Designing an antibody against a DUF3237 family protein

The starting design is an antibody Fv, modelled against a DUF3237 family protein from Bacillales.

Target: MPKLLYKISGRFVKIDEIGNIPGGERKNFHFMGDCEGEQLKGTLRGVDYALTKDGTVHIHIHELFTTDQGEKITIERNGHSLPSEDPDMILLEGTGRAGTGSSRLAWLNEVPIVWKAWINRKDVHFSAEVYHS

Starting design: VH: QVQLVQSGAEVKKPGASVKVSCKASGYSSTIYFIHWVRQAPGQGLEWMGRILIISGKAKYAPRLQDRVTMTRDTSTSTVYMELSSLRSEDTAVYYCASFLAKRDYWGQGTTVTVSS VL: DVVMTQSPLSLPVTLGQPASISCKSSQSLLRSNGINYLNWFQQRPGQSPRRLIYQASNRSPGVPDRFSGSGSGTDFTLKISRVEAEDVGVYYCLQLAHFPRLFGQGTRLEIK

In silico complex, binder last:
């Protein structure tokens, strides 16, 4: 079973509206968040280089997690939107990898991650859960 | 494979409460909501409410709102539906279900009989 | 509340012939994202329901292609192109566009 690494309580802070490009509609979502987990507490910031094609949002995230101890973790996530039964919710899932120079957290360099996220269309806030796969 | 497995049949008297459990017997990233649906003998399906797993927030059918509570226990991958102040018309098979994404999952149903 | 009306409520059909079931809602199920939030379910005798169609027209995995869904807004149809013996049961539509979620009354399909 995947083990929960941390939860994200986040918000979008800026949107770059690129428009239609070859392959779909591009928007870059800049976000910040607070993270809670047993070994991984801190803040993050990042950008989702989202591409919408044929009704599916394709997710590509680069983010920086800074732990409460000041350790820095780079995280790259890829994913996609799911058909949602609730018209007010955007549901996302995907995979990812982390990297860090921290000796305490070096085990993160060996761990593939999976994640899921929830966005209420009426809100700038999102929630996510990130797992050791 | 993901399965939704419900607790066993219950026989209750009017005025009592019943709590039905629904456990995911595998892990699936595609289960975001659990709906509760009931079916009285010879009747159609009635939507009772749903719970969002990540937050534990539920929304209930207005007709049942004062008597129904849905909760979850993430450590056991289990959702609960509790119906209080039972009446004979609450006699039904109670289902839990997930409709998210392309695949749906249904519990096997839990028969609740309310008799004087 | 949205009112969901199915017709017919009883549908006797000859094996191998088509069947058609209507579901109408008192309010549009088409949301601003262009999606109709209507599902179709089948309940065989003695079994839990299963979903046949989601978002008005998409077949769920494992559902035979003789089942199709169509319609938009307030009027929706489930069609079975060639009824088989295993299709006996009750068919329900469910709207997910508005709160509370509501099922239609059901359509009982029987073989003549």
């Amino acid at each position: 079973m995947p083990k929960l690494l941390y939860k994200i309580s986040g918000r979008f802070v800026k949107i770059d509206e690129i428009g239609n490009i070859p392959g779909g509609e591009r928007k870059n979502f800049h976000f910040m968040g607070d993270c809670e987990g047993e070994q991984l507490k801190g803040t993050l910031r990042g950008v989702d280089y989202a591409l919408t094609k044929d009704g599916t949002v394709h997710i590509h995230i680069h983010e920086l997690f800074t732990t409460d101890q000041g350790e820095k973790i780079t995280i790259e996530r890829n994913g996609h939107s799911l058909p949602s039964e609730d018209p007010d919710m955007i549901l996302l899932e995907g995979t990812g990898r982390a990297g860090t120079g921290s000796s305490r957290l070096a085990w993160l360099n060996e761990v593939p991650i999976v994640w899921k996220a929830w966005i209420n269309r009426k809100d700038v806030h999102f929630s996510a859960e990130v797992y050791h796969s | 494979q993901v399965q939704l497995v419900q607790s066993g049949a219950e026989v209750k008297k009017p005025g009592a409460s019943v709590k039905v459990s629904c456990k995911a017997s595998g892990y699936s990233s595609t289960i975001y909501f659990i709906h509760w649906v009931r079916q009285a003998p010879g009747q159609g399906l009635e939507w009772m409410g749903r719970i969002l797993i990540i937050s534990g927030k539920a929304k209930y059918a207005p007709r049942l709102q004062d008597r129904v509570t849905m909760t979850r226990d993430t450590s056991t991958s289990t959702v609960y539906m509790e119906l209080s102040s039972l009446r004979s018309e609450d006699t039904a098979v109670y289902y839990c279900a997930s409709f998210l994404a392309k695949r749906d999952y249904w519990g096997q149903g839990t028969t609740v009989t309310v008799s004087s | 509340d949205v009112v969901m009306t199915q017709s017919p409520l009883s549908l006797p059909v000859t094996l191998g012939q088509p069947a058609s079931i209507s579901c109408k809602s008192s309010q549009s199920l088409l949301r601003s994202n262009g999606i109709n939030y209507l599902n179709w379910f089948q309940q065989r005798p003695g079994q839990s329901p299963r979903r046949l169609i989601y978002q008005a027209s998409n077949r769920s995995p494992g559902v035979p292609d003789r089942f199709s869904g169509s319609g938009s807004g307030t009027d929706f149809t489930l069609k079975i192109s060639r009824v088989e013996a295993e299709d006996v049961g009750v068919y329900y539509c469910l709207q997910l566009a508005h709160f509370p979620r509501l099922f239609g009354q059901g359509t009982r399909l029987e073989i003549k």

Every structure and effect described here comes from prediction, and real binding may differ. The prefixes H: and L: mark the antibody's heavy and light chains, each numbered sequentially, and residues without a prefix belong to the target.

The antibody sits on an acidic loop, running from L82 to D88, and on the strands beside it. H:R50 and L:R101 form salt bridges with D86, while L:R31 pairs with D88. H:F33, H:H35 and L:Y37 gather around E85, and H:A101 makes a backbone hydrogen bond with P83. Toward the strands, H:Y32 lies against L82, L91 and K116 and hydrogen-bonds to the backbone of L92, while H:I54 rests on W118 and E129. Each mutant is made from, and compared with, the incumbent, the best design so far.

1. What does H:I31N do at a position in the first heavy-chain loop that has no lasting contact with the target? The calculation strongly favors it, and this mutant becomes the incumbent. The asparagine lies against L82 and L91 and hydrogen-bonds to the backbones of L92 and A117. H:Y32 gives up its packing, while H:F33 reaches M89 and H:L52 reaches L91. An amide can satisfy exposed backbone groups as isoleucine cannot, which probably anchors the loop to the strands.

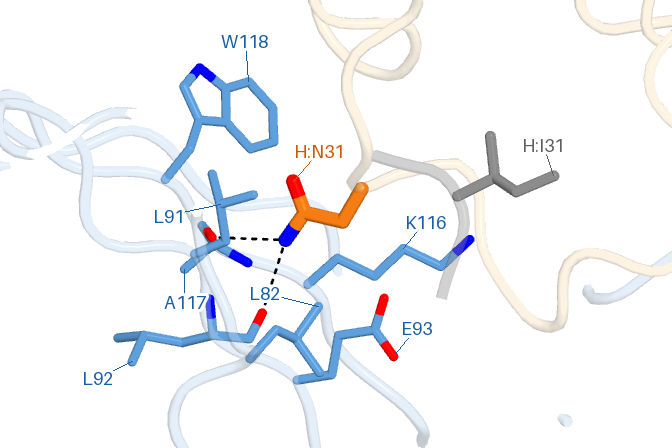
H:I31N near L82, L91, L92 and A117, with the old binder laid onto the new pose; in the close-ups the old side chain is gray, the new one orange and target residues blue. Each close-up shows one of several predicted models, with close polar atoms joined by dashes; only those that persist from model to model count as bonds in the text.

2. How does H:A101P fare together with L:R101K, when the alanine touches P83 and the arginine pairs with D86? The pair is favored and carried forward. Proline touches S84 as well as P83, and lysine keeps the salt bridge. The ring may add surface and stiffen the third heavy-chain loop, though neither mutation is tested alone.

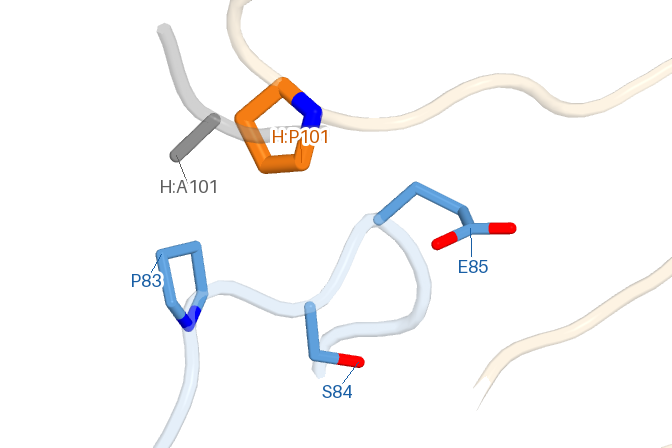
H:A101P beside P83, S84 and E85.

3. What follows from combining H:Y32H and L:S32D, at positions with no steady contact, with L:K101R, which restores arginine opposite D86? The calculation favors the combination, making it the incumbent. L:D32 forms a salt bridge with R121, L:R101 holds D86, and H:H32 stays unengaged, while H:P101 loses S84. The added charge pair is a plausible reason, but the credit cannot be divided.

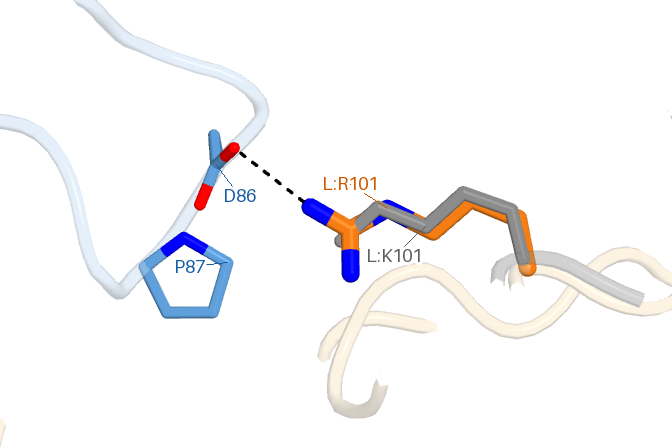
L:K101R beside D86 and P87.

4. Can H:F33I and L:D32E stand in for a ring that covers E85, D86 and M89 and an aspartate that pairs with R121? This mutant is strongly disfavored and set aside. Isoleucine touches only E85, the longer glutamate loses R121, and H:N31 loses its packing and its bond to L92. Both replacements keep the general chemistry, so shape and reach seem to matter.

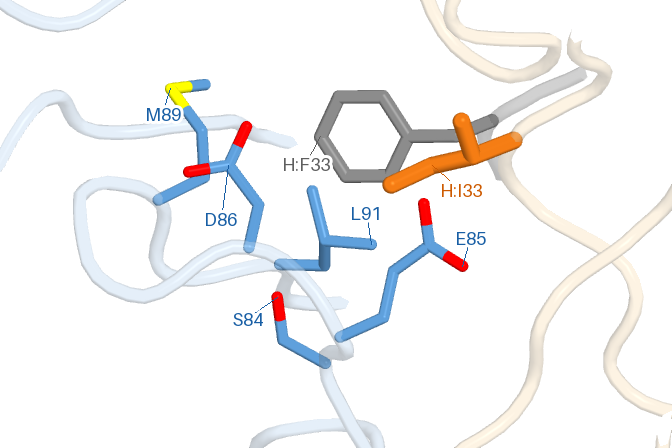
H:F33I near E85, D86 and M89.

5. What about H:F33E, at that same ring, along with H:S55D, where serine touches W118? The calculation goes heavily against them, and the incumbent stays. No reliable binding arrangement emerges, so there are no new contacts to read. Repulsion is a reasonable guess, since the mutations add negative charge near an already acidic surface.

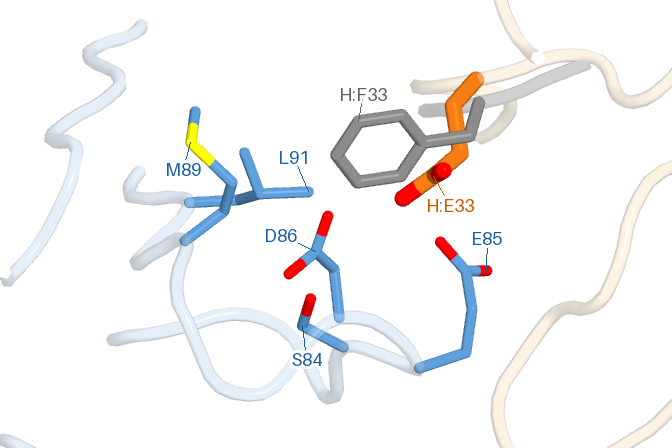
H:F33E near E85, D86 and M89, with the mutant laid onto the earlier design's pose.

6. Does H:I54K suit a site where isoleucine lies against K116, W118 and E129? It is strongly disfavored and dropped, and the model cannot place the antibody with confidence. Lysine might have paired with E129, but it also brings positive charge toward K116 and removes a compact hydrophobic partner for W118. As the only mutation, it shows how sensitive this position is.

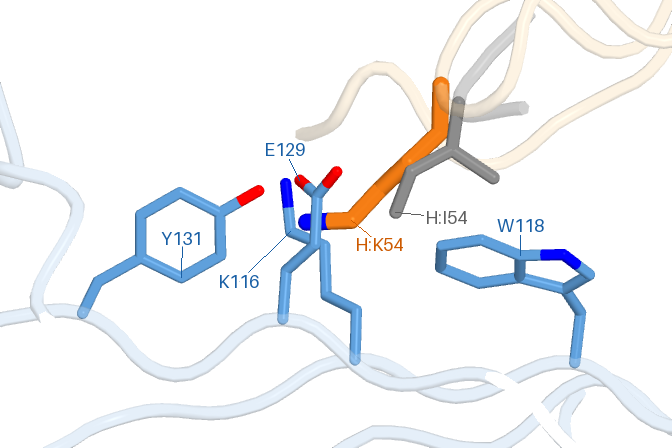
H:I54K near K116, W118 and E129, with the mutant laid onto the earlier design's pose.

7. What if H:I54K comes with L:R31N, replacing an arginine that touches P87 and pairs with D88 but sits near the like charge of R121? This pair too is heavily disfavored and discarded, again without a dependable pose. Any relief of repulsion fails to rescue H:I54K, which is damaging enough alone to hide the effect of L:R31N.

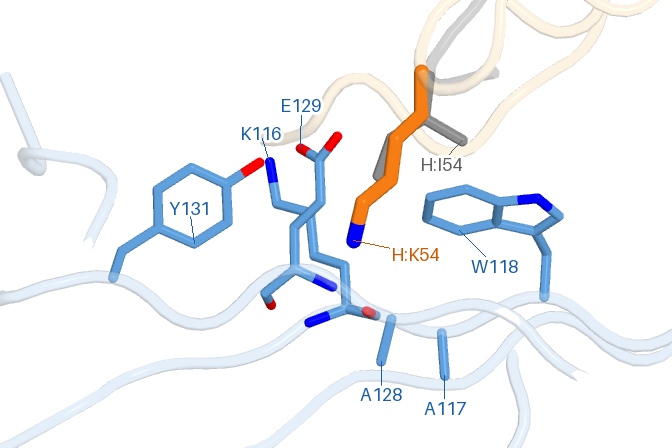
H:I54K near K116, W118 and E129, with the mutant laid onto the earlier design's pose.

8. Does H:L100Q matter, given that this leucine in the third heavy-chain loop has no steady partner on the target? The calculation is essentially indifferent, so leucine stays. Glutamine finds no partner either, which probably explains why exchanging a greasy side chain for a polar one changes so little.

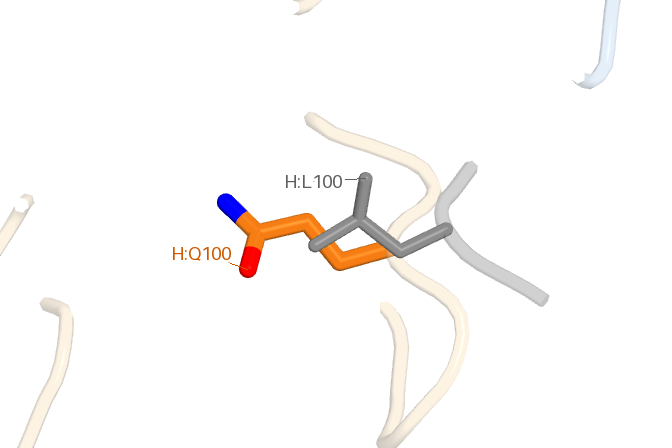
H:L100Q, with no target residue close enough to be drawn.

9. What comes of H:T30N, where threonine only grazes K116, together with H:K102P, where lysine has no regular contact? The calculation favors this mutant, and it takes over as incumbent. H:N30 hydrogen-bonds to K116. H:P102 stays off the target, but H:L100 now touches P83, and H:P101 touches S84 and E85. The new bond and a better-shaped loop could both contribute.

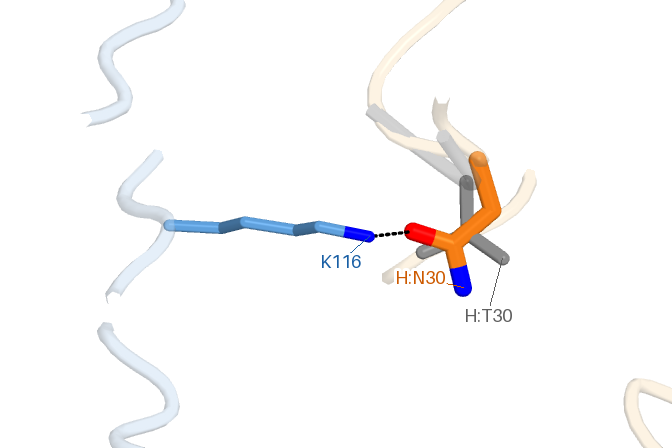
H:T30N beside K116.

10. How do H:F33I and H:I54T do, replacing the ring on E85, D86 and M89 and the isoleucine on K116, W118 and E129? They are strongly disfavored and not kept. The antibody shifts, with H:I33 missing M89 and H:T54 retaining only W118. H:N31 loses its packing, and H:S29 loses a hydrogen bond to E93. Although H:H32 gains contacts, the smaller side chains apparently no longer hold the first heavy-chain loop in place.

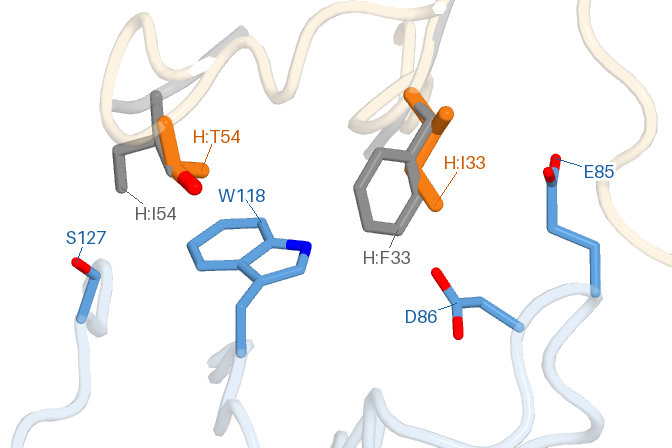
H:F33I and H:I54T near E85, D86 and W118, with the old binder laid onto the new pose.

11. What happens with H:F33K, H:P101I and L:R31H, which replace the ring over the acidic loop, the proline on S84 and E85, and the arginine on P87 and D88? The result is heavily disfavored, leaving the incumbent in place. H:K33 pairs with D86 and touches M89, and H:I101 spans P83 to E85, but H:K33 misses E85 and L:H31 loses D88. The pose moves, breaking the bonds from H:S29 and H:N30 to the strands. A new salt bridge seems poor compensation for that displacement.

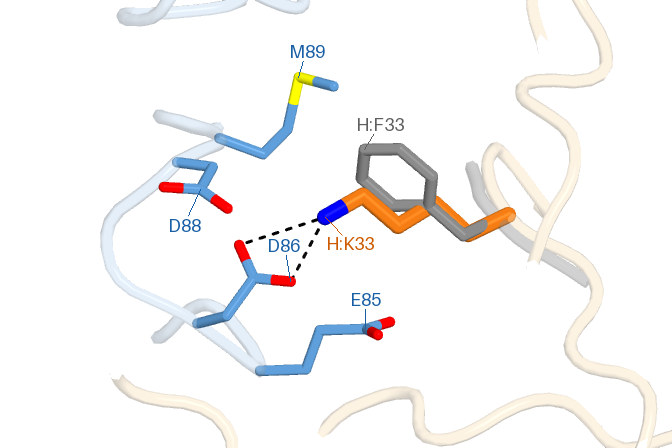
H:F33K near E85, D86, D88 and M89, with the old binder laid onto the new pose.

12. What is the effect of H:S29N, where serine hydrogen-bonds to E93, plus H:P101N, where proline lies on S84 and E85? The mutant comes out about level, and the incumbent remains. H:N29 bonds to both E93 and K116, but H:N101 merely brushes S84, and H:L100 leaves P83. A gain on the strands may cancel a loss on the loop.

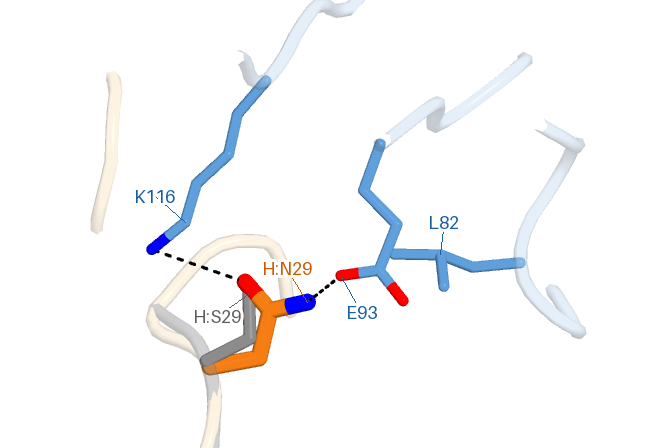
H:S29N near L82, E93 and K116.

13. What if H:N30T and H:N31I restore the starting residues, replacing asparagines bonded to K116 and to the L92 and A117 backbones, while H:L100Q replaces the leucine now on P83? The calculation strongly disfavors this set, and it is dropped. Neither restored residue keeps a steady contact, and H:S29 loses E93. H:Q100 makes hydrogen bonds with P83 and E85, but these apparently cannot replace the attachment to the strands.

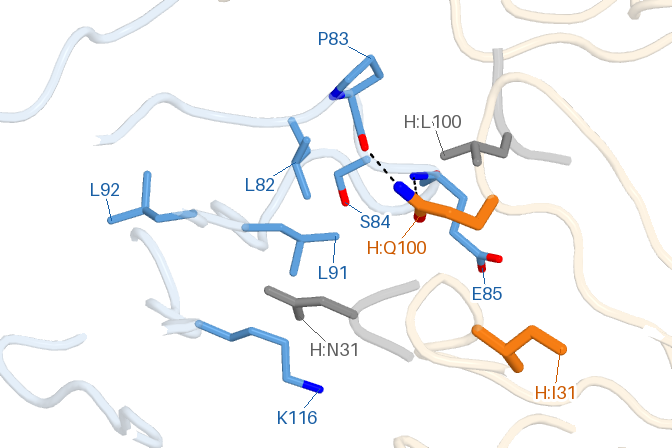
H:L100Q and H:N31I near L82, P83, E85, L91 and L92.

14. How does H:N31F, at the asparagine bonded to L92 and A117, fare with H:F99N, at a ring that touches E85? The pair is strongly disfavored and left behind. H:F31 packs broadly, from L82 and L91 across to K116 and W118, yet makes no hydrogen bonds. H:N99 hardly reaches E85, and H:L100 and H:P101 lose packing too. Broader contact probably cannot substitute for the backbone bonds, though H:F99N may share the blame.

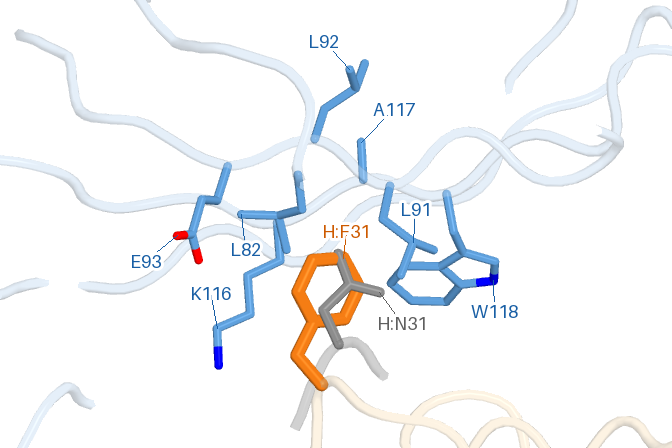
H:N31F near L82, L91, L92, K116, A117 and W118.

15. What do L:Y37D and L:R101K bring, where tyrosine lies on E85 and P87 and arginine pairs with D86? The calculation disfavors them by a wide margin, and neither is kept. L:D37 disengages, L:K101 trades its salt bridge for a bond to the E85 backbone, and H:P101 loses its contacts. Since lysine was part of a favored mutant earlier, the likelier cause is swapping an aromatic ring for an acid beside the acidic loop.

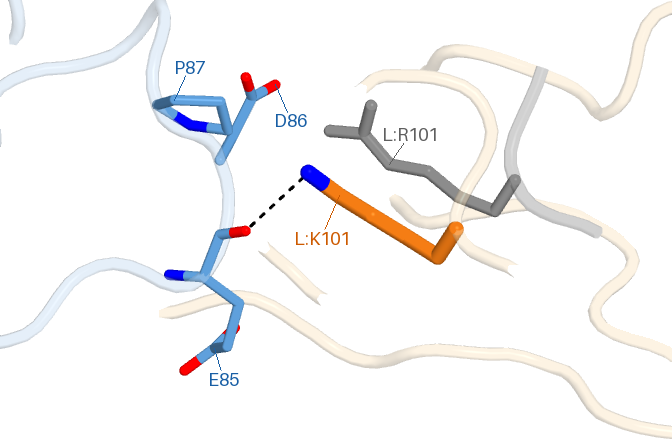
L:R101K near E85, D86 and P87.

16. How does H:L100Q, at the leucine on P83, do alongside H:D104G and L:H98Y, both at positions without steady contacts? The calculation has no real preference, so the incumbent holds. H:Q100 keeps touching P83 and adds hydrogen bonds with P83 and E85, while the other new residues stay unengaged. The contacts do not explain why these extra bonds bring no benefit.

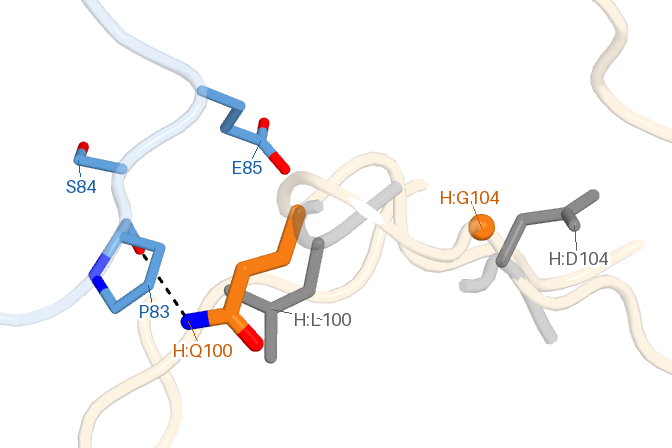
H:L100Q and H:D104G, with P83, S84 and E85 drawn.

17. What does H:N31A do alone, trimming the side chain that lies on L82 and L91 and bonds to L92 and A117? It is strongly disfavored and not adopted. Alanine only skims the two leucines, the backbone bonds disappear, and H:S29 loses E93. With isoleucine and phenylalanine also unable to make those bonds, the amide looks like the essential feature.

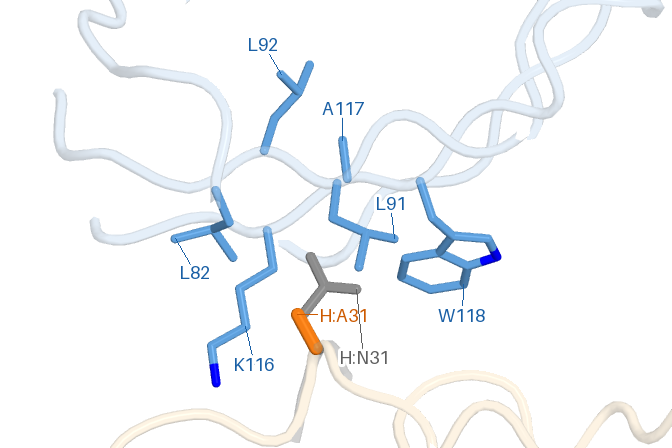
H:N31A near L82, L91, L92 and A117.

The best design overall is mutant 9, which the calculation strongly favors over the start and models with a confident interface. It carries H:T30N, H:I31N, H:Y32H, H:A101P, H:K102P and L:S32D, with L:R101 back as it began.

Final design: VH: QVQLVQSGAEVKKPGASVKVSCKASGYSSNNHFIHWVRQAPGQGLEWMGRILIISGKAKYAPRLQDRVTMTRDTSTSTVYMELSSLRSEDTAVYYCASFLPPRDYWGQGTTVTVSS VL: DVVMTQSPLSLPVTLGQPASISCKSSQSLLRDNGINYLNWFQQRPGQSPRRLIYQASNRSPGVPDRFSGSGSGTDFTLKISRVEAEDVGVYYCLQLAHFPRLFGQGTRLEIK

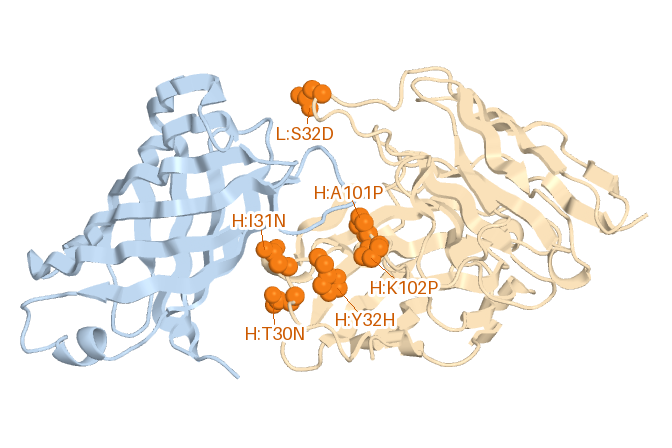
The whole final complex, with the target pale blue, the binder pale orange and side chains that differ from the start shown as orange spheres.

What does this target want from a binder? On the strands, the predictions favor small polar side chains in the first heavy-chain loop. The clearest case is H:N31, bonded to the L92 and A117 backbones, with H:S29 and H:N30 reaching E93 and K116 beside it. They also favor hydrophobic H:I54 against W118. Around the acidic loop, the preferred design has aromatic rings at H:F33, H:F99 and L:Y37, proline at H:P101, and positive charges from H:R50, L:R101 and L:R31 facing D86 and D88, while L:D32 meets R121. Most of these assignments rest on combined mutations or on contacts alone. H:L100 tolerates glutamine.

The predictions argue most directly against removing the amide of H:N31 or putting lysine in place of H:I54. Less directly, they discourage replacing the aromatic rings or adding acids next to E85 and D86, and they rarely reward a new contact that comes at the cost of the hydrogen bonds to the strands.